# Nanobody variants against a ribbon-helix-helix antitoxin

Target, a ribbon-helix-helix domain antitoxin from a toxin-antitoxin system: MSDHDSTLDYDENDLIDSPLSQILQEDNEQIEVLIYRLPDSDWTLEVVNQNGTSTVWDETFPSDQEALSVALDGIKAAGGIQAFSELSDLEAKNNIFPESLTRH

Starting nanobody (VHH): EVQLVESGGGLVKPGGSLRLSCAASGFTLMRYSLAWFRQAPGKEREFVSAIHVTGRIRYADSVKGRFTISRDNAKNSLYLQMNSLRAEDTAVYYCAAKNIFRGGSVPDYWGQGTLVTVSS

Backbone model:
Amino acid sequence: MSDHDSTLDYDENDLIDSPLSQILQEDNEQIEVLIYRLPDSDWTLEVVNQNGTSTVWDETFPSDQEALSVALDGIKAAGGIQAFSELSDLEAKNNIFPESLTRH
Amino acid sequence: EVQLVESGGGLVKPGGSLRLSCAASGFTLMRYSLAWFRQAPGKEREFVSAIHVTGRIRYADSVKGRFTISRDNAKNSLYLQMNSLRAEDTAVYYCAAKNIFRGGSVPDYWGQGTLVTVSS
């Protein structure tokens, strides 16, 4: 039980949550913008929708304000929260289901 | 090699309870957001619950108030406590892990699944 936690290189201070993390809502559609980082890295941008689909950007951002701006721009480019959420679910659905044959 | 292995599935009567476990080997769960999905026969897989690396927890509307997700980093395991089970909860339950620093919407690892059957 207790001995395995010694293999972890970070604690609660390794993950810094931005105060810019927020819930965005439009009609009955909701997404959560999550902006966070490790102390030795730039900001990670993640968006999670009501269905639990988590979209993470490959790049990091030098400021949390830039990360938020990128999220808002991406949502706008998709056509709003509902459209963004639908694209995220479609990508996740096409790639989420495991191939049982590859587990051997 | 990285593995996720679910256990705890079985046959249970409506109104009953089960606790699913998902044990990770080959990596530590600490840096991953973790989720449970399920797939009933003839249906598409659907989201059940997730616990983000920051501690934020999400549930599908159909399971809110009945299911509780948790993680135990010391045991490198993810759990799903399922109460007040209904026939509609019958499915194969899969755990999934997603590295919070890899881009995209696709989990990095999936378990093989554990069958839950809710039947009188």

The starting binder covers target strands carrying Glu32, Leu34, Tyr36, Glu46 and Ser54 to Val56, with adjoining loops and a helix around Glu91. CDR2 and CDR3 supply most contacts. Numbering is sequential along each chain, not by an antibody scheme, and all mutations are in the binder. All structures and binding effects are computed, not measured.

1. Met30Ile, Arg58Glu and Ile100Val are combined. Met30 has no stable partner, Arg58 pairs with target Glu32, and Ile100 rests on target Tyr36. The model predicts a weaker interface and yields no reliable pose. Repulsion between Glu58 and target Glu32 is plausible but not isolated.

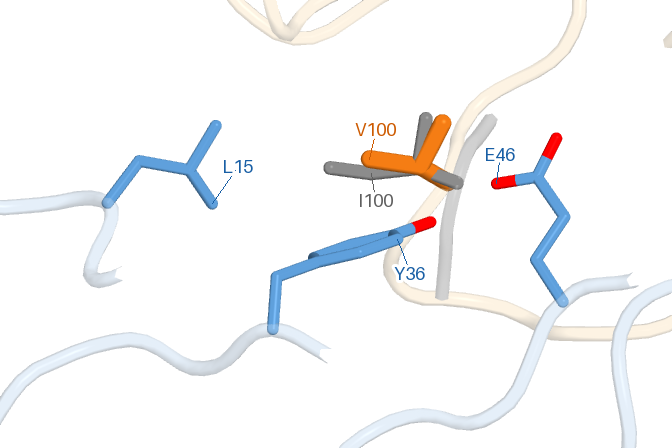
Ile100Val overlaid on the earlier pose, with the old side chain gray, the new one orange and target Leu15, Tyr36 and Glu46 blue. In every panel, a dashed line is a polar contact in that particular model; some don't hold up in repeat predictions, and the text doesn't count them.

2. Arg31Met, Gly104Leu and Ser105Lys replace an unengaged arginine, a glycine whose backbone bonds to target Val56, and a serine hydrogen-bonded to target Thr55 and Glu91. Predicted affinity falls relative to the start. The pose is uncertain, but larger side chains may crowd CDR3 against the target.

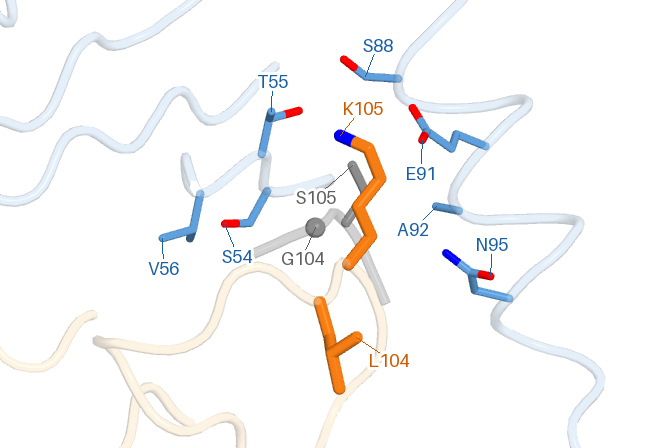
Ser105Lys and Gly104Leu near target Thr55, Val56 and Glu91.

3. Val106Met lengthens a side chain lying against target Asn95. This variant will presumably bind about as well as the start, which remains the best design so far. Its contacts cannot be assigned confidently.

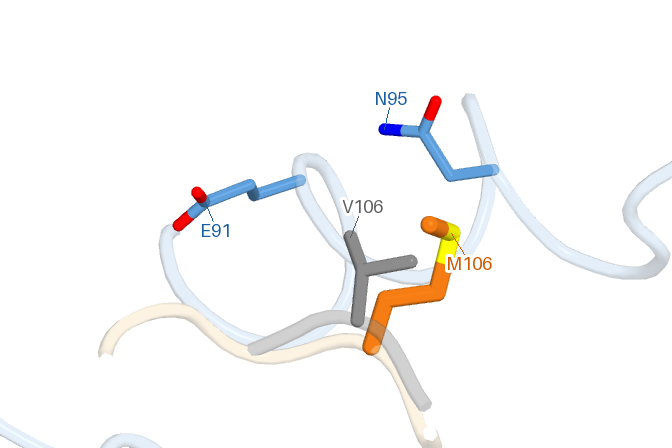
Val106Met beside target Glu91 and Asn95.

4. Arg56Tyr, Ile100Leu and Arg102Asn come together. Arg56 forms salt bridges with target Asp17 and Glu32, Ile100 meets target Tyr36, and Arg102 grazes target Val56 and Asp58. The modelled variant is seemingly a weaker binder. No dependable pose emerges, though losing the salt bridges could contribute.

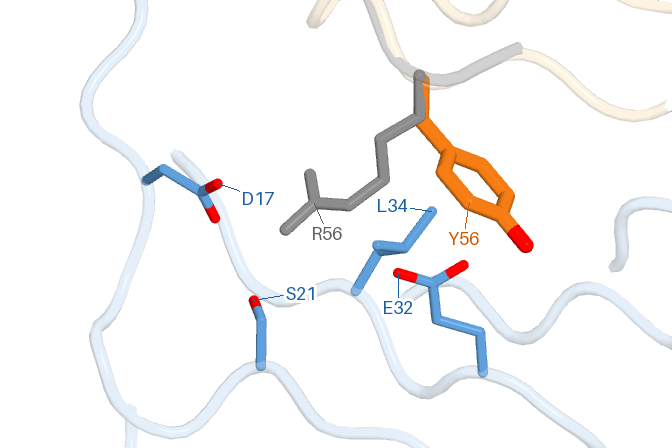
Arg56Tyr overlaid on the earlier pose, near target Asp17, Glu32 and Leu34.

5. Arg31Phe puts an aromatic ring at a CDR1 position without stable contacts. It appears highly beneficial to predicted binding and is carried forward. The pose shifts, and Phe31 nestles against target Tyr10, Asp11, Glu12 and Leu38, its backbone hydrogen-bonding to Glu12. Binder Arg71 and Asn73 also engage that glutamate. The ring probably anchors CDR1 on a patch that the flexible, charged arginine leaves unused.

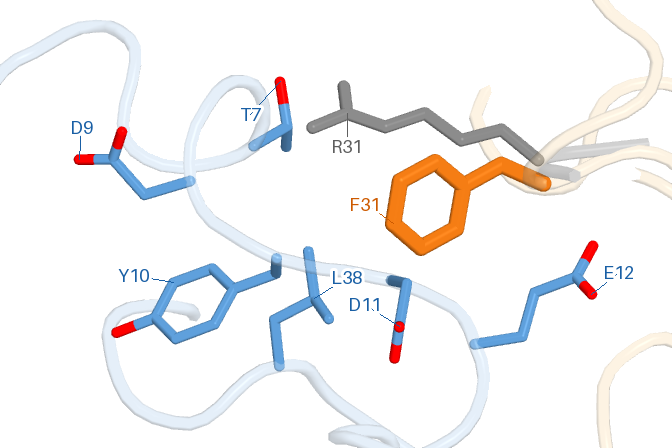
Arg31Phe among target Tyr10, Asp11, Glu12 and Leu38.

6. Ile100Leu, Gly104Lys and Tyr109Leu alter CDR3, where Ile100 contacts target Leu15 and Tyr36, Gly104 bonds to target Val56, and Tyr109 brushes target Leu101. The model predicts a much weaker interface than in the best design so far. Without a reliable pose, the cause stays open.

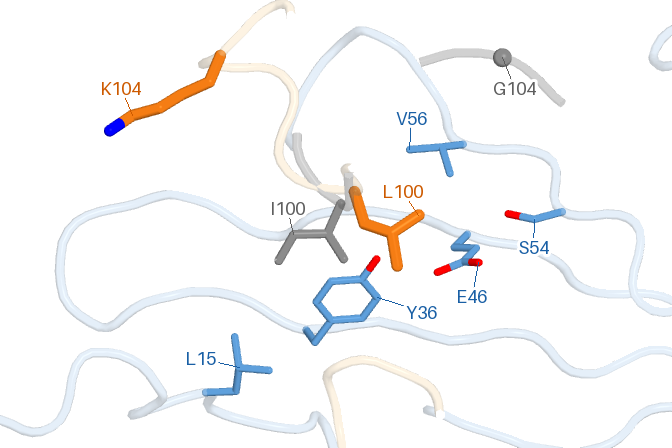
Ile100Leu and Gly104Lys with target Leu15, Tyr36 and Val56.

7. Lys98Asn shortens a CDR3 side chain lying across target Ser54 and Val56. Predicted affinity falls sharply. The variant cannot be placed with confidence, but asparagine may be too short to cover this strand.

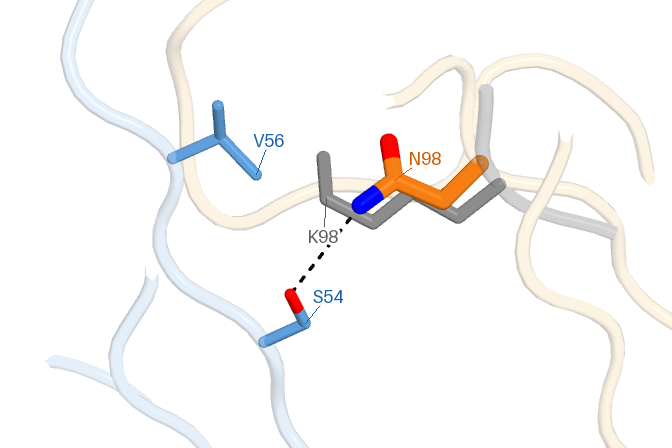
Lys98Asn beside target Ser54 and Val56.

8. Lys98Arg keeps the positive charge at the same contact with target Ser54 and Val56. The variant is expected to bind more weakly than the best design so far. Arg98 retains only Val56, and binder Phe101 loses target Thr7, suggesting that lysine's shape matters beyond its charge.

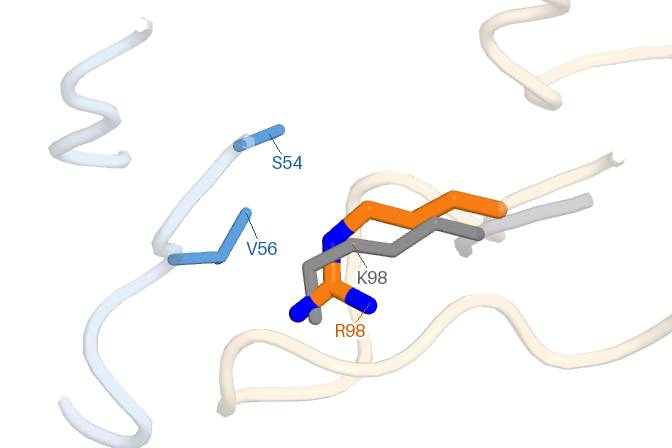
Lys98Arg beside target Ser54 and Val56.

9. Lys98Arg is joined by Gly103Ser and Ser105Pro. The Gly103 backbone bonds to target Asp58, and Ser105 to target Thr55 and Glu91. In the modelled complex, binding seems weaker. Ser103 bonds to target Asp58 and Pro105 meets the helix, but Arg98 covers only target Ser54, and binder Phe31 loses target Glu12. The arginine may account for some of the decline.

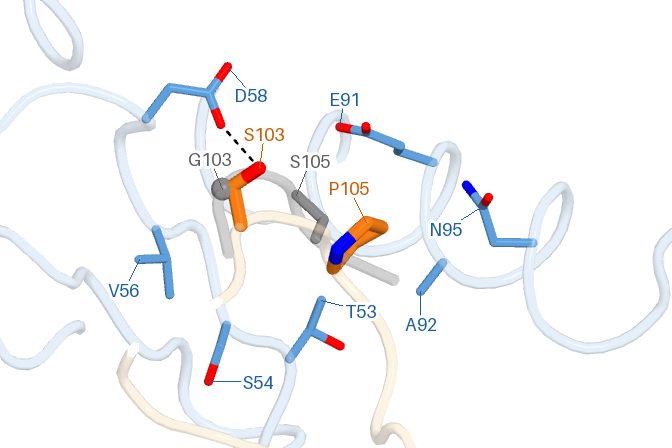
Ser105Pro and Gly103Ser near target Asp58, Glu91, Ala92 and Asn95.

10. Val106Gly removes the side chain that touches target Asn95. The mutation appears beneficial in the model and is retained. Gly106 makes a backbone-to-backbone hydrogen bond with target Ser54. Binder Ile100 and Phe101 gain contacts with target Tyr36, although Gly103 loses its bond to target Asp58. Glycine probably lets CDR3 lie closer along the strand.

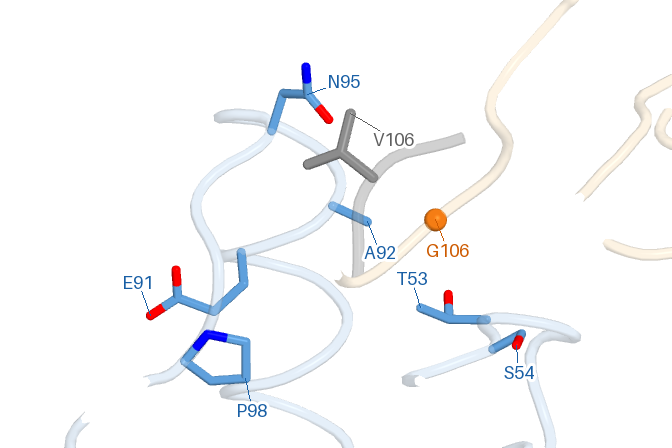
Val106Gly near target Ser54 and Asn95.

11. Met30Ser, Ser105Val and Pro107Tyr are combined. Met30 touches target Asp11 and Glu12, Ser105 bonds to target Thr55 beside the helix, and Pro107 has no consistent partner. The model predicts a stronger interface, and all three are carried forward. Ser30 hydrogen-bonds to target Glu12, and Tyr107 to the backbone of target Gly52. Val105 fits against target Thr55, Ser88, Glu91 and Ala92, with a backbone bond to Asn95. Any of these could supply the gain.

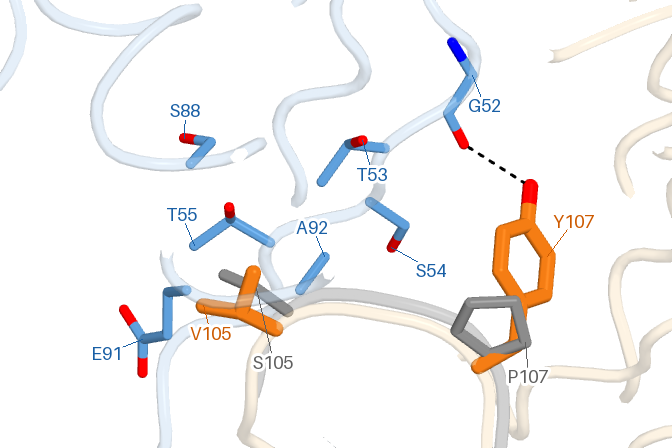
Ser105Val and Pro107Tyr with target Gly52, Thr55, Ser88 and Ala92.

12. Phe101Tyr adds a hydroxyl to a ring surrounded by target Thr7, Leu15, Tyr36, Leu38 and Thr44. Computed affinity drops far below that of the best design so far. Tyr101 keeps only Leu38, so this largely nonpolar pocket seems unable to accommodate the hydroxyl.

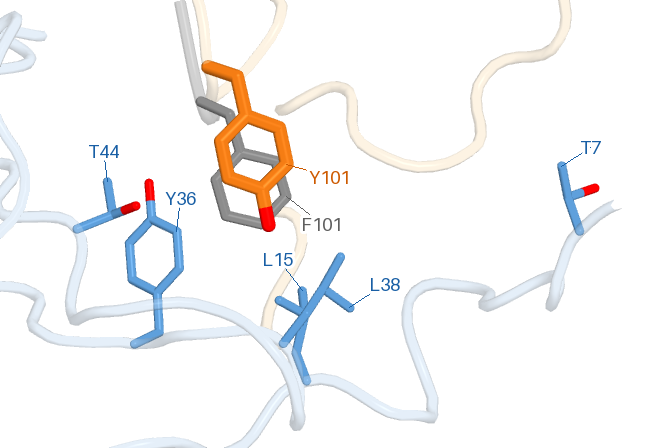
Phe101Tyr among target Thr7, Leu15, Tyr36, Leu38 and Thr44.

13. His52Tyr enlarges a CDR2 residue that lies on target Leu34 and Tyr36 and hydrogen-bonds to Glu46. Much weaker binding is expected. Tyr52 bonds to target Glu32 instead and loses Tyr36 and Glu46, suggesting that the smaller histidine better matches the spacing here.

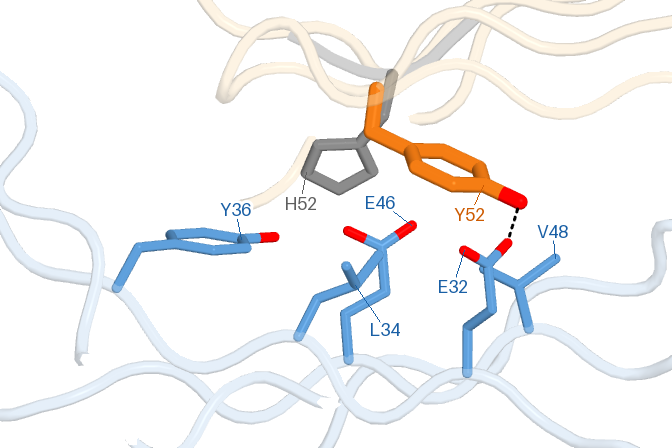
His52Tyr near target Glu32, Leu34, Tyr36 and Glu46.

14. Ser30Phe replaces the serine bonded to target Glu12. As modelled, this variant is a far weaker binder. Phe30 reaches target Tyr10 and Asp11, but the hydrogen bond disappears and CDR3 loses contacts with target Tyr36 and Thr44. The added bulk may unseat the neighbouring loop.

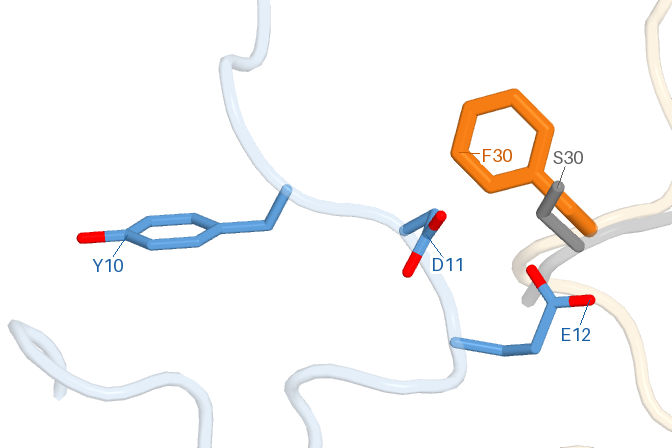
Ser30Phe beside target Tyr10, Asp11 and Glu12.

15. Ile100Leu, now alone, changes a residue that contacts target Leu15 and Tyr36 and bonds to the latter through its backbone. It appears highly detrimental to predicted binding. Leu100 keeps the packing but not the bond, and CDR1 contacts also loosen. Leucine's different branching probably displaces the backbone.

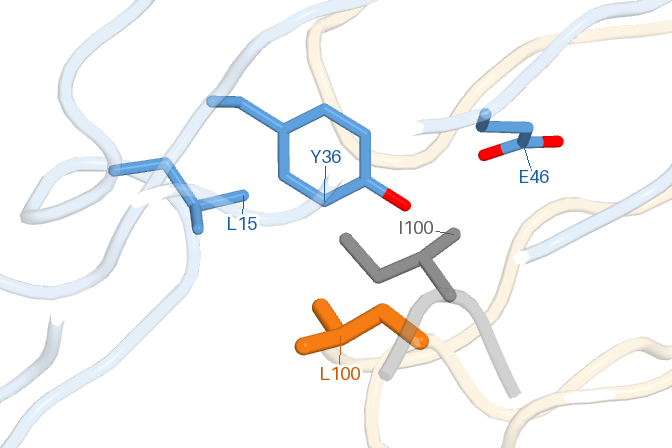
Ile100Leu near target Leu15, Tyr36 and Glu46.

16. Arg58Gly, Lys98Tyr and Val105Ser change residues that meet target Glu32, Val56 and the helix, respectively. The model predicts a greatly weakened interface. Tyr98 bonds to target Glu46 and Ser54, and Ser105 to target Thr55 and Glu91, while Gly58 makes no lasting contact. The new hydrogen bonds apparently cannot offset lost salt bridges and packing, though no single mutation can be blamed.

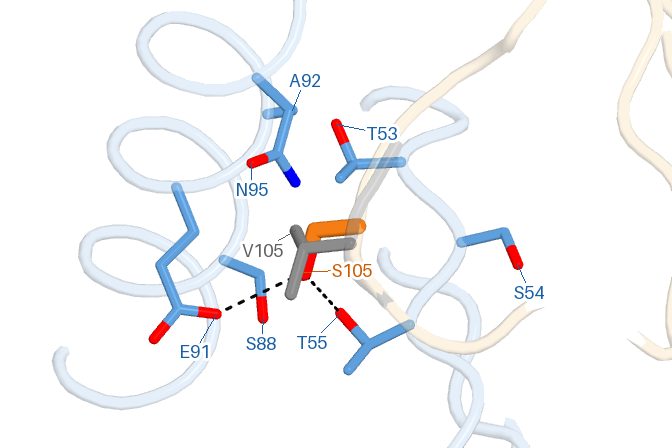
Val105Ser near target Thr55, Ser88, Glu91 and Ala92.

17. Gly106Thr adds a side chain where the backbone pairs with target Ser54. Predicted affinity falls. Thr106 loses that bond and only skims target Asn95, consistent with a branched side chain, like the earlier valine, holding the loop off the strand.

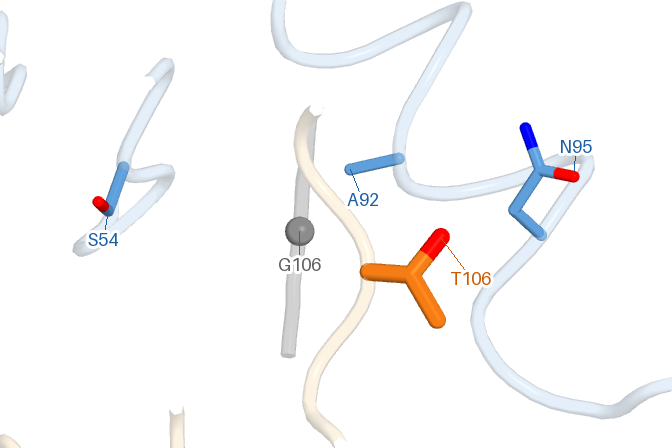
Gly106Thr near target Ser54, Ala92 and Asn95.

18. Ile100Ala trims the side chain touching target Leu15 and Tyr36. Binding is expected to be on par with the best design so far, which keeps Ile100. Ala100 preserves both the packing and the backbone bond with Tyr36. Set beside leucine, this suggests that backbone placement matters more than bulk.

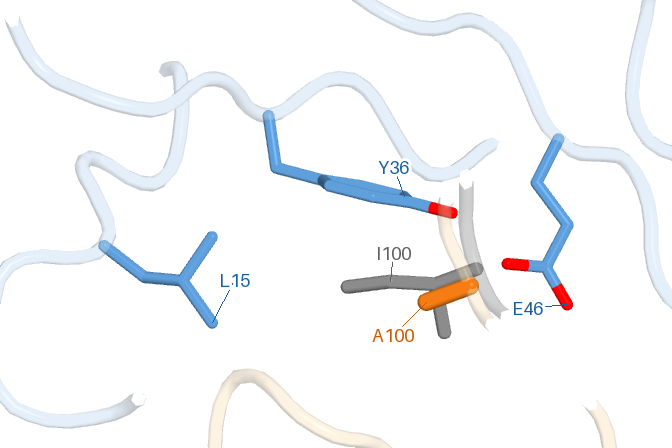
Ile100Ala near target Leu15, Tyr36 and Glu46.

19. Ser30Tyr, Arg58Phe and Phe101Val alter the partners of target Glu12, Glu32 and the pocket around Tyr36, respectively. The modelled variant seems a much weaker binder. In a shifted pose, Tyr30 lies on target Tyr10 and Asp11, Phe58 touches target Glu32 and Val48 without a salt bridge, and Val101 disengages. Each change may contribute.

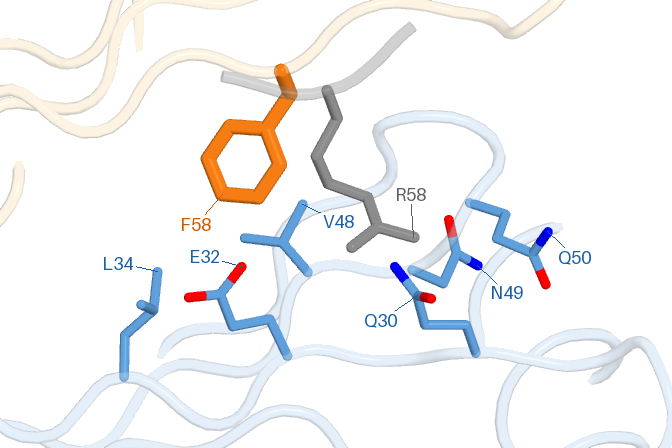
Arg58Phe near target Glu32, Leu34 and Val48.

The best design overall is variant 11, carrying Met30Ser, Arg31Phe, Ser105Val, Val106Gly and Pro107Tyr. Its interface is modelled with confidence, and its predicted binding is far better than that of the start.

Final sequence: EVQLVESGGGLVKPGGSLRLSCAASGFTLSFYSLAWFRQAPGKEREFVSAIHVTGRIRYADSVKGRFTISRDNAKNSLYLQMNSLRAEDTAVYYCAAKNIFRGGVGYDYWGQGTLVTVSS

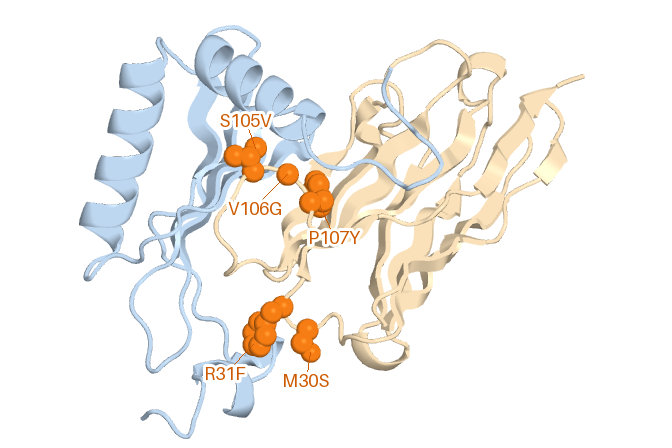
The final complex, with the target pale blue, the binder pale orange and side chains that differ from the start as orange spheres.

The predictions favor a binder with phenylalanine at 31 and 101, covering the target surface around Tyr10, Tyr36 and Leu38. In CDR2 they favor His52 against target Glu46, and probably Arg56 and Arg58 against the nearby acidic residues, although these arginines are changed only in combinations. In CDR3 they favor Lys98 and close backbone pairing with the target strand through Gly106 and probably Gly104. Position 100 accepts isoleucine or alanine, both of which keep the backbone bond to target Tyr36. Ser30, Val105 and Tyr107 are supported as a group. The predictions disfavor aromatic bulk at 30, asparagine at 98 and branched side chains at 106, along with the seemingly conservative His52Tyr, Lys98Arg, Ile100Leu and Phe101Tyr.